# Fitting an antibody to an isochorismatase family protein

An aspartate on a loop of the target, an isochorismatase family protein from Rhodospirillales, is contacted by both chains of the starting antibody Fv. The structures here are models, so every effect on binding is a prediction rather than a measurement.

Target: MLMNKNDSILLIIDVQENLAPAQESPREVINGCASLLNVAKKLSIPFLIAEQDRSKFGPTMIDLRNVLGDDGAYFEKDTLSCYKNDNIRCAIEKSGKKQLIIAGLETHLCVLQTAIDFAEAGYNVFVVADSSSSRNGMQSVMGVQRLLRNGVDVVTREMVMFEWMDQSGSPLFNELWERRP

Starting design: VH: DVQLQESGPSLVKPSQTLSLTCSVTGDSFTSDGWSWIRKFPGNRLEYMGYVFFYGATKYNPSLKSRISITRDTSKNQYYLDLNSVTTEDTATYYCANRGGEYWGQGTLVTVSA VL: DIVLTQSPATLSVTPGNSVSLSCRASQSVNKFLHWYQQKSHESPRLLIKYANLRESGIPSRFSGSGSGTDFTLSINSVETEDFGMYFCQQRNSFPRTFGGGTKLEIK

Folding the sequences together gives this model.
Amino acid sequence: MLMNKNDSILLIIDVQENLAPAQESPREVINGCASLLNVAKKLSIPFLIAEQDRSKFGPTMIDLRNVLGDDGAYFEKDTLSCYKNDNIRCAIEKSGKKQLIIAGLETHLCVLQTAIDFAEAGYNVFVVADSSSSRNGMQSVMGVQRLLRNGVDVVTREMVMFEWMDQSGSPLFNELWERRP
Amino acid sequence: DVQLQESGPSLVKPSQTLSLTCSVTGDSFTSDGWSWIRKFPGNRLEYMGYVFFYGATKYNPSLKSRISITRDTSKNQYYLDLNSVTTEDTATYYCANRGGEYWGQGTLVTVSA
Amino acid sequence: DIVLTQSPATLSVTPGNSVSLSCRASQSVNKFLHWYQQKSHESPRLLIKYANLRESGIPSRFSGSGSGTDFTLSINSVETEDFGMYFCQQRNSFPRTFGGGTKLEIK
């Protein structure tokens, strides 16, 4: 199905200062997640930011924190799957949204486990592959293959943004169109 | 579409608690969150605070511990409680969604002995 | 708290002419600056989000620009329905704060 801004919630997973630099494509993940958050804010799409063990892995990257302004609310977890964290799961449930858009780190670990758990719970789950990464490419590739086999859609950042927009002519559409890489 | 309406007393005595209700109609659920804003005589606006859709709150430090914003999602209602009011709390009170796209019509509350 | 200073306090204009309203922040608010219109006896109406993003349903004669500390709301060819108060609001740092407003009135 296509993503709909009125039925979507965005989950950014573990884009943290002591994890992101070690990834295969750190700038793609950081810039992609920052862009997704910026568009979600402008479209009033709810979002959550997960952090694995903040004392060990540090806070969410400054690049993302700077996009959020006073909207930043960070959910710390010690589980790999966000579904197994009561606070994150309940916040997603309280949104009433059926489409869960996931990006972040690592494609084959927290991203994969979260996506599969929510898909099994009945969500329409979309993993943004070009805003997600692993430490090496084989893990990313196999993570994506496994997601596809388990009823999870794998999409790009542009697919997300332009499916949410769905019509041309607005100032935000024109801004996104002009900034395409 | 979404409509918001404030209700509550128009007159409150000093030292009492001001309690207002925001009723939301049109869409029975929103994932944004809800806020209270007030406008003083002389056109000064003050952002009082908000509650996220998942229940967390942020309150303006200027209100210290006097403010409470709560919700009843089964009734689509959001509440403001402001304790220990003084005449300086006389204002028009608005509820709005956190994004600021939808506002109630406002209700004037006068604090007077 | 971040202080927003709006100027001028009052702006008199003949319908059909264009105007610019200024909002200046005491420290950087990045692009997290929004503009509201409030007419007499009405609630505030969101015009511009994030400095330059026009809200759905707002006429194209309204536009916003700026970042950091200096922001401008522009109204091309003012119409009679545009008279009223205009407020800026920052959402970079909590508490969110408003400017003192600019009154747009008929000349």

HC and LC mark the antibody's heavy and light chains, each numbered sequentially. Residues without either label belong to the target. Each mutant is made from, and compared with, the working design, the best so far.

## 1. HC Y54F and LC R91Q

Problem: What follows from removing a hydroxyl in CDR-H2 and a positive charge in CDR-L3?

Solution: The mutant ranks better and becomes the working design. HC Phe54 keeps the tyrosine's packing on Leu48, Phe75 and Ala91 and adds Ala73. LC Gln91 retains the backbone hydrogen bond to Asp70 and gains a hydrogen bond to Asp71, while LC Phe94 now rests on Asp70. Either replacement could be responsible.

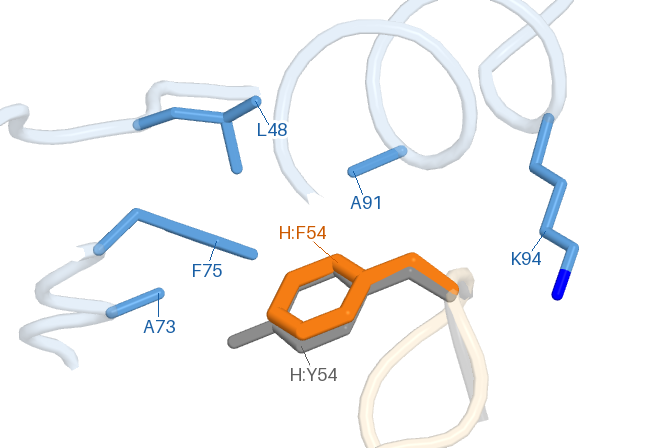
HC Y54F near Leu48, Ala73, Phe75 and Ala91, with the old side chain gray, the new one orange and target residues blue. The close-ups each come from a single predicted structure, whose polar contacts are dashed; only those that persist from model to model count as bonds in the text.

## 2. LC L53M

Problem: How does a more flexible nonpolar side chain fare in CDR-L2?

Solution: Predicted binding is essentially unchanged, so leucine stays. Leucine lies against Pro171, whereas methionine lies against Lys42, apparently an even trade.

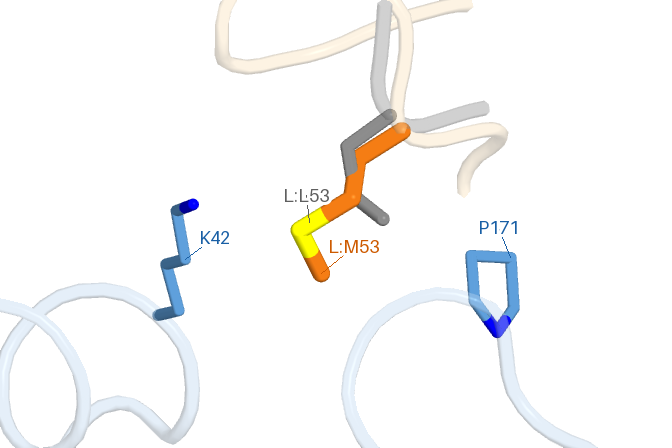
LC L53M beside Lys42 and Pro171.

## 3. HC G99Q

Problem: What happens when a CDR-H3 glycine acquires a polar side chain?

Solution: This mutant ranks higher, and the replacement is carried forward. Glycine has no steady contact, and glutamine only grazes Ser44 and Asp71. Such light contact does not clearly explain the gain.

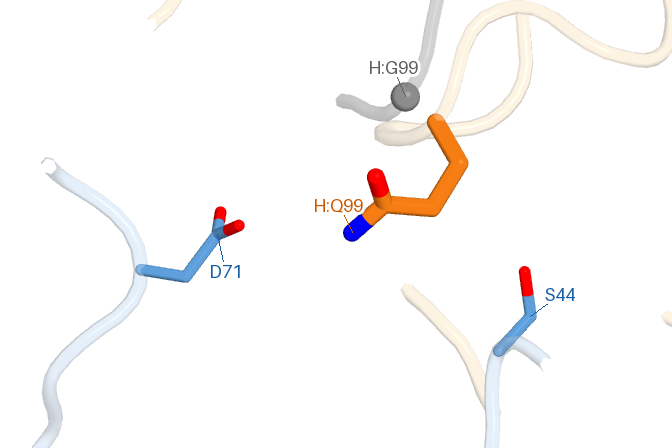
HC G99Q beside Ser44 and Asp71.

## 4. HC S28E and HC R98Y

Problem: What comes of adding an acid to CDR-H1 and exchanging a CDR-H3 arginine for tyrosine?

Solution: The pair ranks far worse and is dropped. The mutant cannot be placed reliably on the target, so its contacts are unknown. HC Ser28 has no steady partner, but HC Arg98 forms a salt bridge with Asp71 that tyrosine cannot make, a plausible cause.

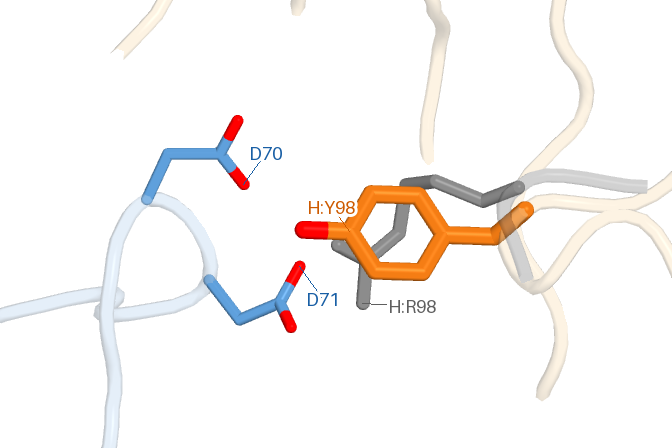
HC R98Y near Asp70 and Asp71, with the mutant overlaid on the earlier design's pose.

## 5. HC F52R and HC F54Y

Problem: How does CDR-H2 respond to a new arginine and the return of its tyrosine?

Solution: Predicted binding is greatly improved, giving a new working design. Where HC Phe52 packs on Asp71 and Ala73, arginine hydrogen-bonds to the backbone of Asp71 and Gly72. HC Lys58 exchanges its backbone bond to Asp70 for a salt bridge, and HC Tyr50 settles against that aspartate.

HC Tyr54 keeps the phenylalanine's partners. Arginine, a good donor for a loop's carbonyl oxygens, is thus the likelier contributor, though it is not tested alone.

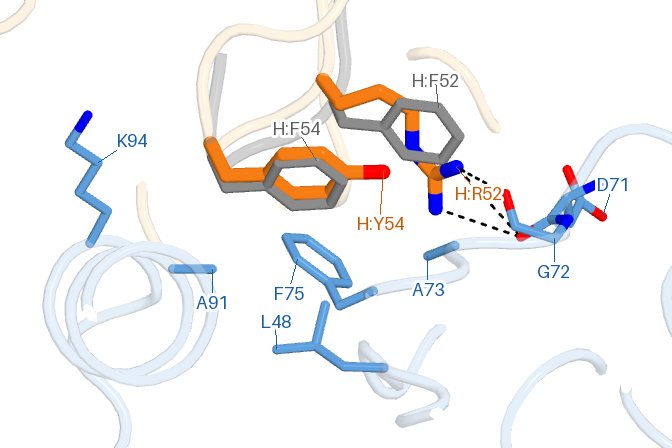
HC F52R and HC F54Y near Leu48, Asp71, Gly72, Ala73 and Phe75.

## 6. HC T30L and HC Y50R

Problem: What do leucine in CDR-H1 and another arginine in CDR-H2 do?

Solution: The mutant is predicted to bind worse and is set aside. Neither new residue makes steady contact. HC Thr30 only brushes Asn6 and Lys97, but losing HC Tyr50 removes packing and a hydrogen bond to Asp70, and the HC Lys58 salt bridge goes too. Extra positive charge near an acid seems no substitute for fit.

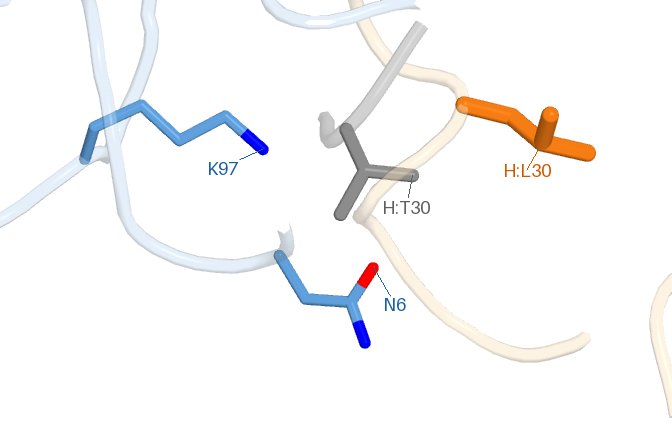
HC T30L near Asn6 and Lys97.

## 7. HC Y54V and HC E101L

Problem: How do aliphatic replacements in CDR-H2 and CDR-H3 compare?

Solution: They rank far lower and are not kept. HC Val54 still reaches Leu48, Phe75 and Ala91 but misses Ala73. HC Leu101 cannot make the glutamate's hydrogen bond to Ser44. HC Tyr50 also lets go of Asp70, and the cost cannot be assigned to one replacement.

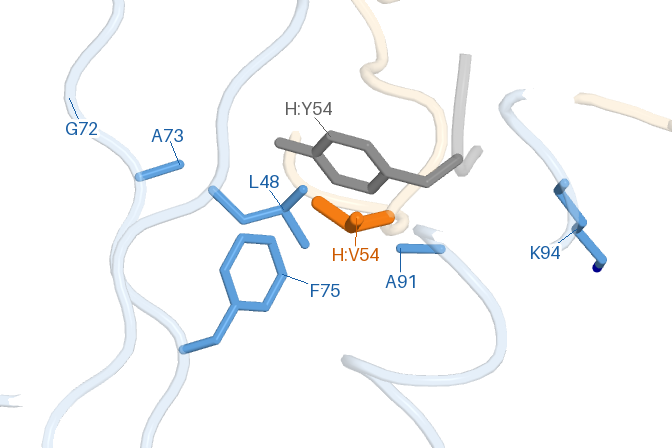
HC Y54V near Leu48, Ala73, Phe75 and Ala91.

## 8. HC T30A and LC S93A

Problem: Do these small hydroxyl side chains in CDR-H1 and CDR-L3 matter?

Solution: The ranking is about the same, and the working design stands. HC Ala30 skims Ser44 and Lys97 instead of Asn6 and Lys97, while LC Ala93, like serine, just grazes Asp70. Both positions appear peripheral.

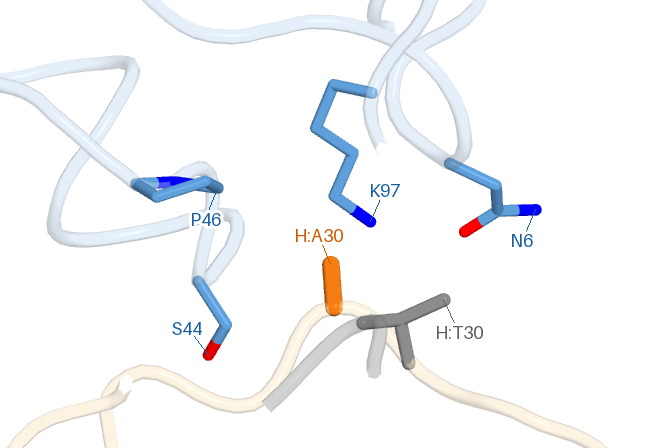
HC T30A near Asn6, Ser44 and Lys97.

## 9. HC R52W

Problem: What is the effect of tryptophan at this CDR-H2 position?

Solution: Predicted binding is sharply reduced, so arginine remains. Its hydrogen bonds to the Asp71 and Gly72 backbone give way to glancing contact from Asp70 to Ala73, and HC Lys58 loses its salt bridge. The loop seems to favor a flexible, charged donor over a bulky ring.

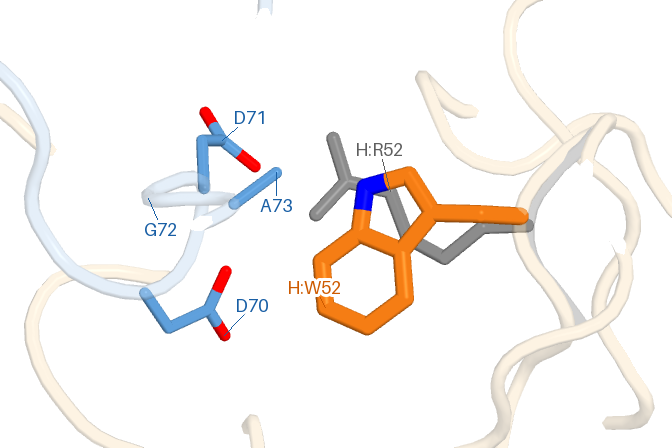
HC R52W beside Asp70, Asp71, Gly72 and Ala73.

## 10. LC Y50F

Problem: What changes when this CDR-L2 tyrosine loses its hydroxyl?

Solution: The mutant ranks about level, and tyrosine is retained. Both rings pack on Lys41 and Lys42, probably along their hydrocarbon stems, suggesting that the hydroxyl adds little.

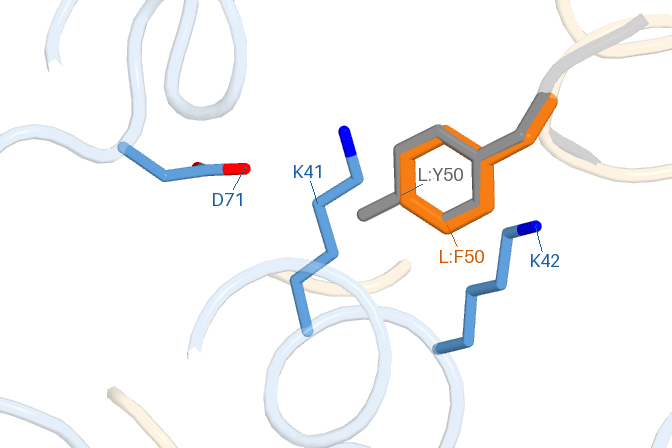
LC Y50F beside Lys41 and Lys42.

## 11. HC R98G and LC L53Y

Problem: What results from glycine in CDR-H3 together with tyrosine in CDR-L2?

Solution: This combination is predicted to bind far worse and is discarded. HC Gly98 forfeits the salt bridge to Asp71. LC Tyr53 keeps Lys42 but trades Pro171 and Leu172 for packing and a hydrogen bond with Glu175. Both mutants lacking HC Arg98 fall steeply, implicating the salt bridge, although each carries a second replacement.

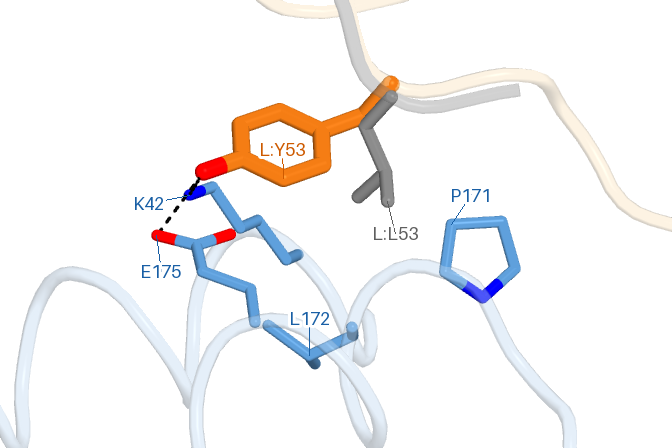
LC L53Y near Lys42, Pro171, Leu172 and Glu175.

## 12. LC L53Q

Problem: How does an amide compare with leucine in CDR-L2?

Solution: It ranks lower, so leucine stays. Glutamine still packs on Lys42 and hydrogen-bonds to its backbone, but leaves Pro171 and Leu172. Since methionine also leaves Pro171 without penalty, nonpolar character may matter more than any one contact.

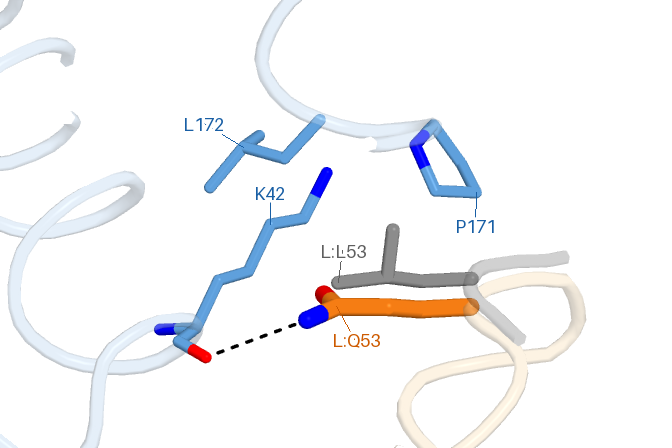
LC L53Q near Lys42, Pro171 and Leu172.

## 13. HC F53D and LC F32Q

Problem: What happens when phenylalanines in CDR-H2 and CDR-L1 turn polar?

Solution: Predicted binding is reduced, and neither replacement is kept. HC Asp53 hardly reaches Lys94, whereas the ring covers Pro46, Lys94 and Ser95. LC Gln32 gives up packing on Lys41, Val67 and Leu68 for hydrogen bonds to Lys41 and the backbone of Asn66 and Val67. These bonds apparently fail to offset the combined losses, which include HC Tyr50's hold on Asp70.

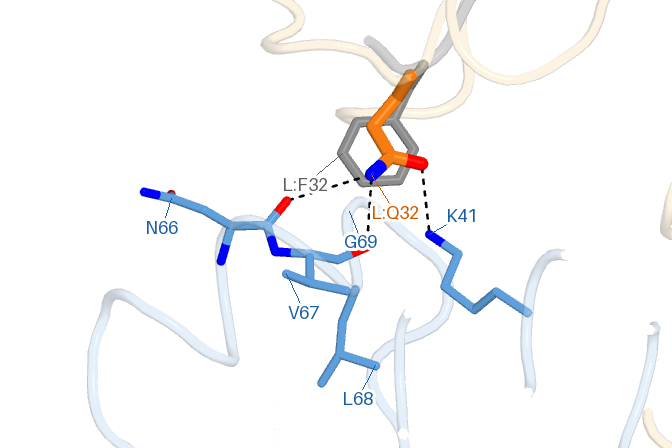
LC F32Q near Lys41, Asn66, Val67, Leu68 and Gly69.

## 14. HC F53A

Problem: What if that CDR-H2 phenylalanine alone shrinks to a methyl side chain?

Solution: The mutant ranks far worse and is dropped. Alanine keeps Pro46 but loses Lys94 and Ser95. As in the preceding mutant, HC Tyr50 releases Asp70 and HC Arg52 releases Gly72, so the ring may help seat all of CDR-H2. The contacts do not explain why this fall is steeper.

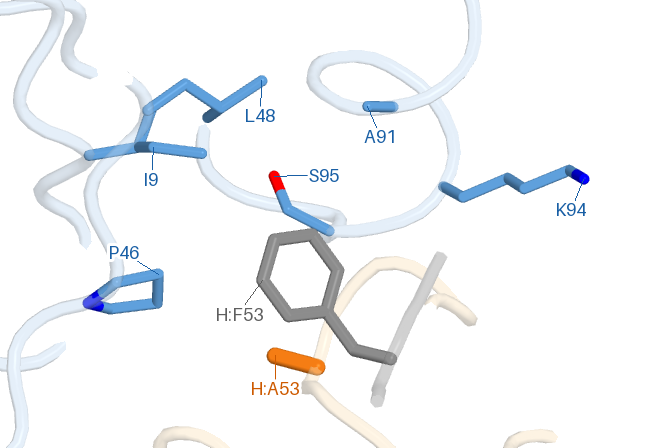
HC F53A near Pro46, Lys94 and Ser95.

## The final design

The best design is the mutant from trial 5, which ranks far better than the start and has a confidently modeled interface. It carries HC F52R, HC G99Q and LC R91Q, with HC Tyr54 restored.

Final sequence: VH: DVQLQESGPSLVKPSQTLSLTCSVTGDSFTSDGWSWIRKFPGNRLEYMGYVRFYGATKYNPSLKSRISITRDTSKNQYYLDLNSVTTEDTATYYCANRQGEYWGQGTLVTVSA VL: DIVLTQSPATLSVTPGNSVSLSCRASQSVNKFLHWYQQKSHESPRLLIKYANLRESGIPSRFSGSGSGTDFTLSINSVETEDFGMYFCQQQNSFPRTFGGGTKLEIK

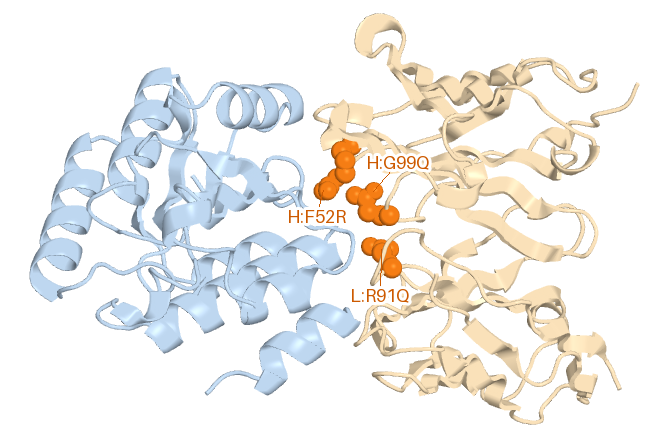
The final complex, with the target pale blue, the antibody pale orange and side chains that differ from the start as orange spheres.

## What this target wants

The predictions favor surrounding the loop from Asp70 to Gly72 with well-placed charges and hydrogen-bond donors. HC Arg52 engages its backbone, HC Lys58, HC Arg98 and LC Arg96 form salt bridges, and HC Tyr50 and LC Gln91 add hydrogen bonds.

Around that loop, they favor nonpolar packing: a ring at HC 53 over Pro46, Lys94 and Ser95, and leucine or methionine at LC 53. Either tyrosine or phenylalanine serves at LC 50. With less certainty, they support rings at HC 54 and LC 32, and HC Gln99 and HC Glu101 beside Ser44.

They argue against tryptophan at HC 52, removing HC Arg98, shrinking HC Phe53 and trading nonpolar packing for isolated hydrogen bonds.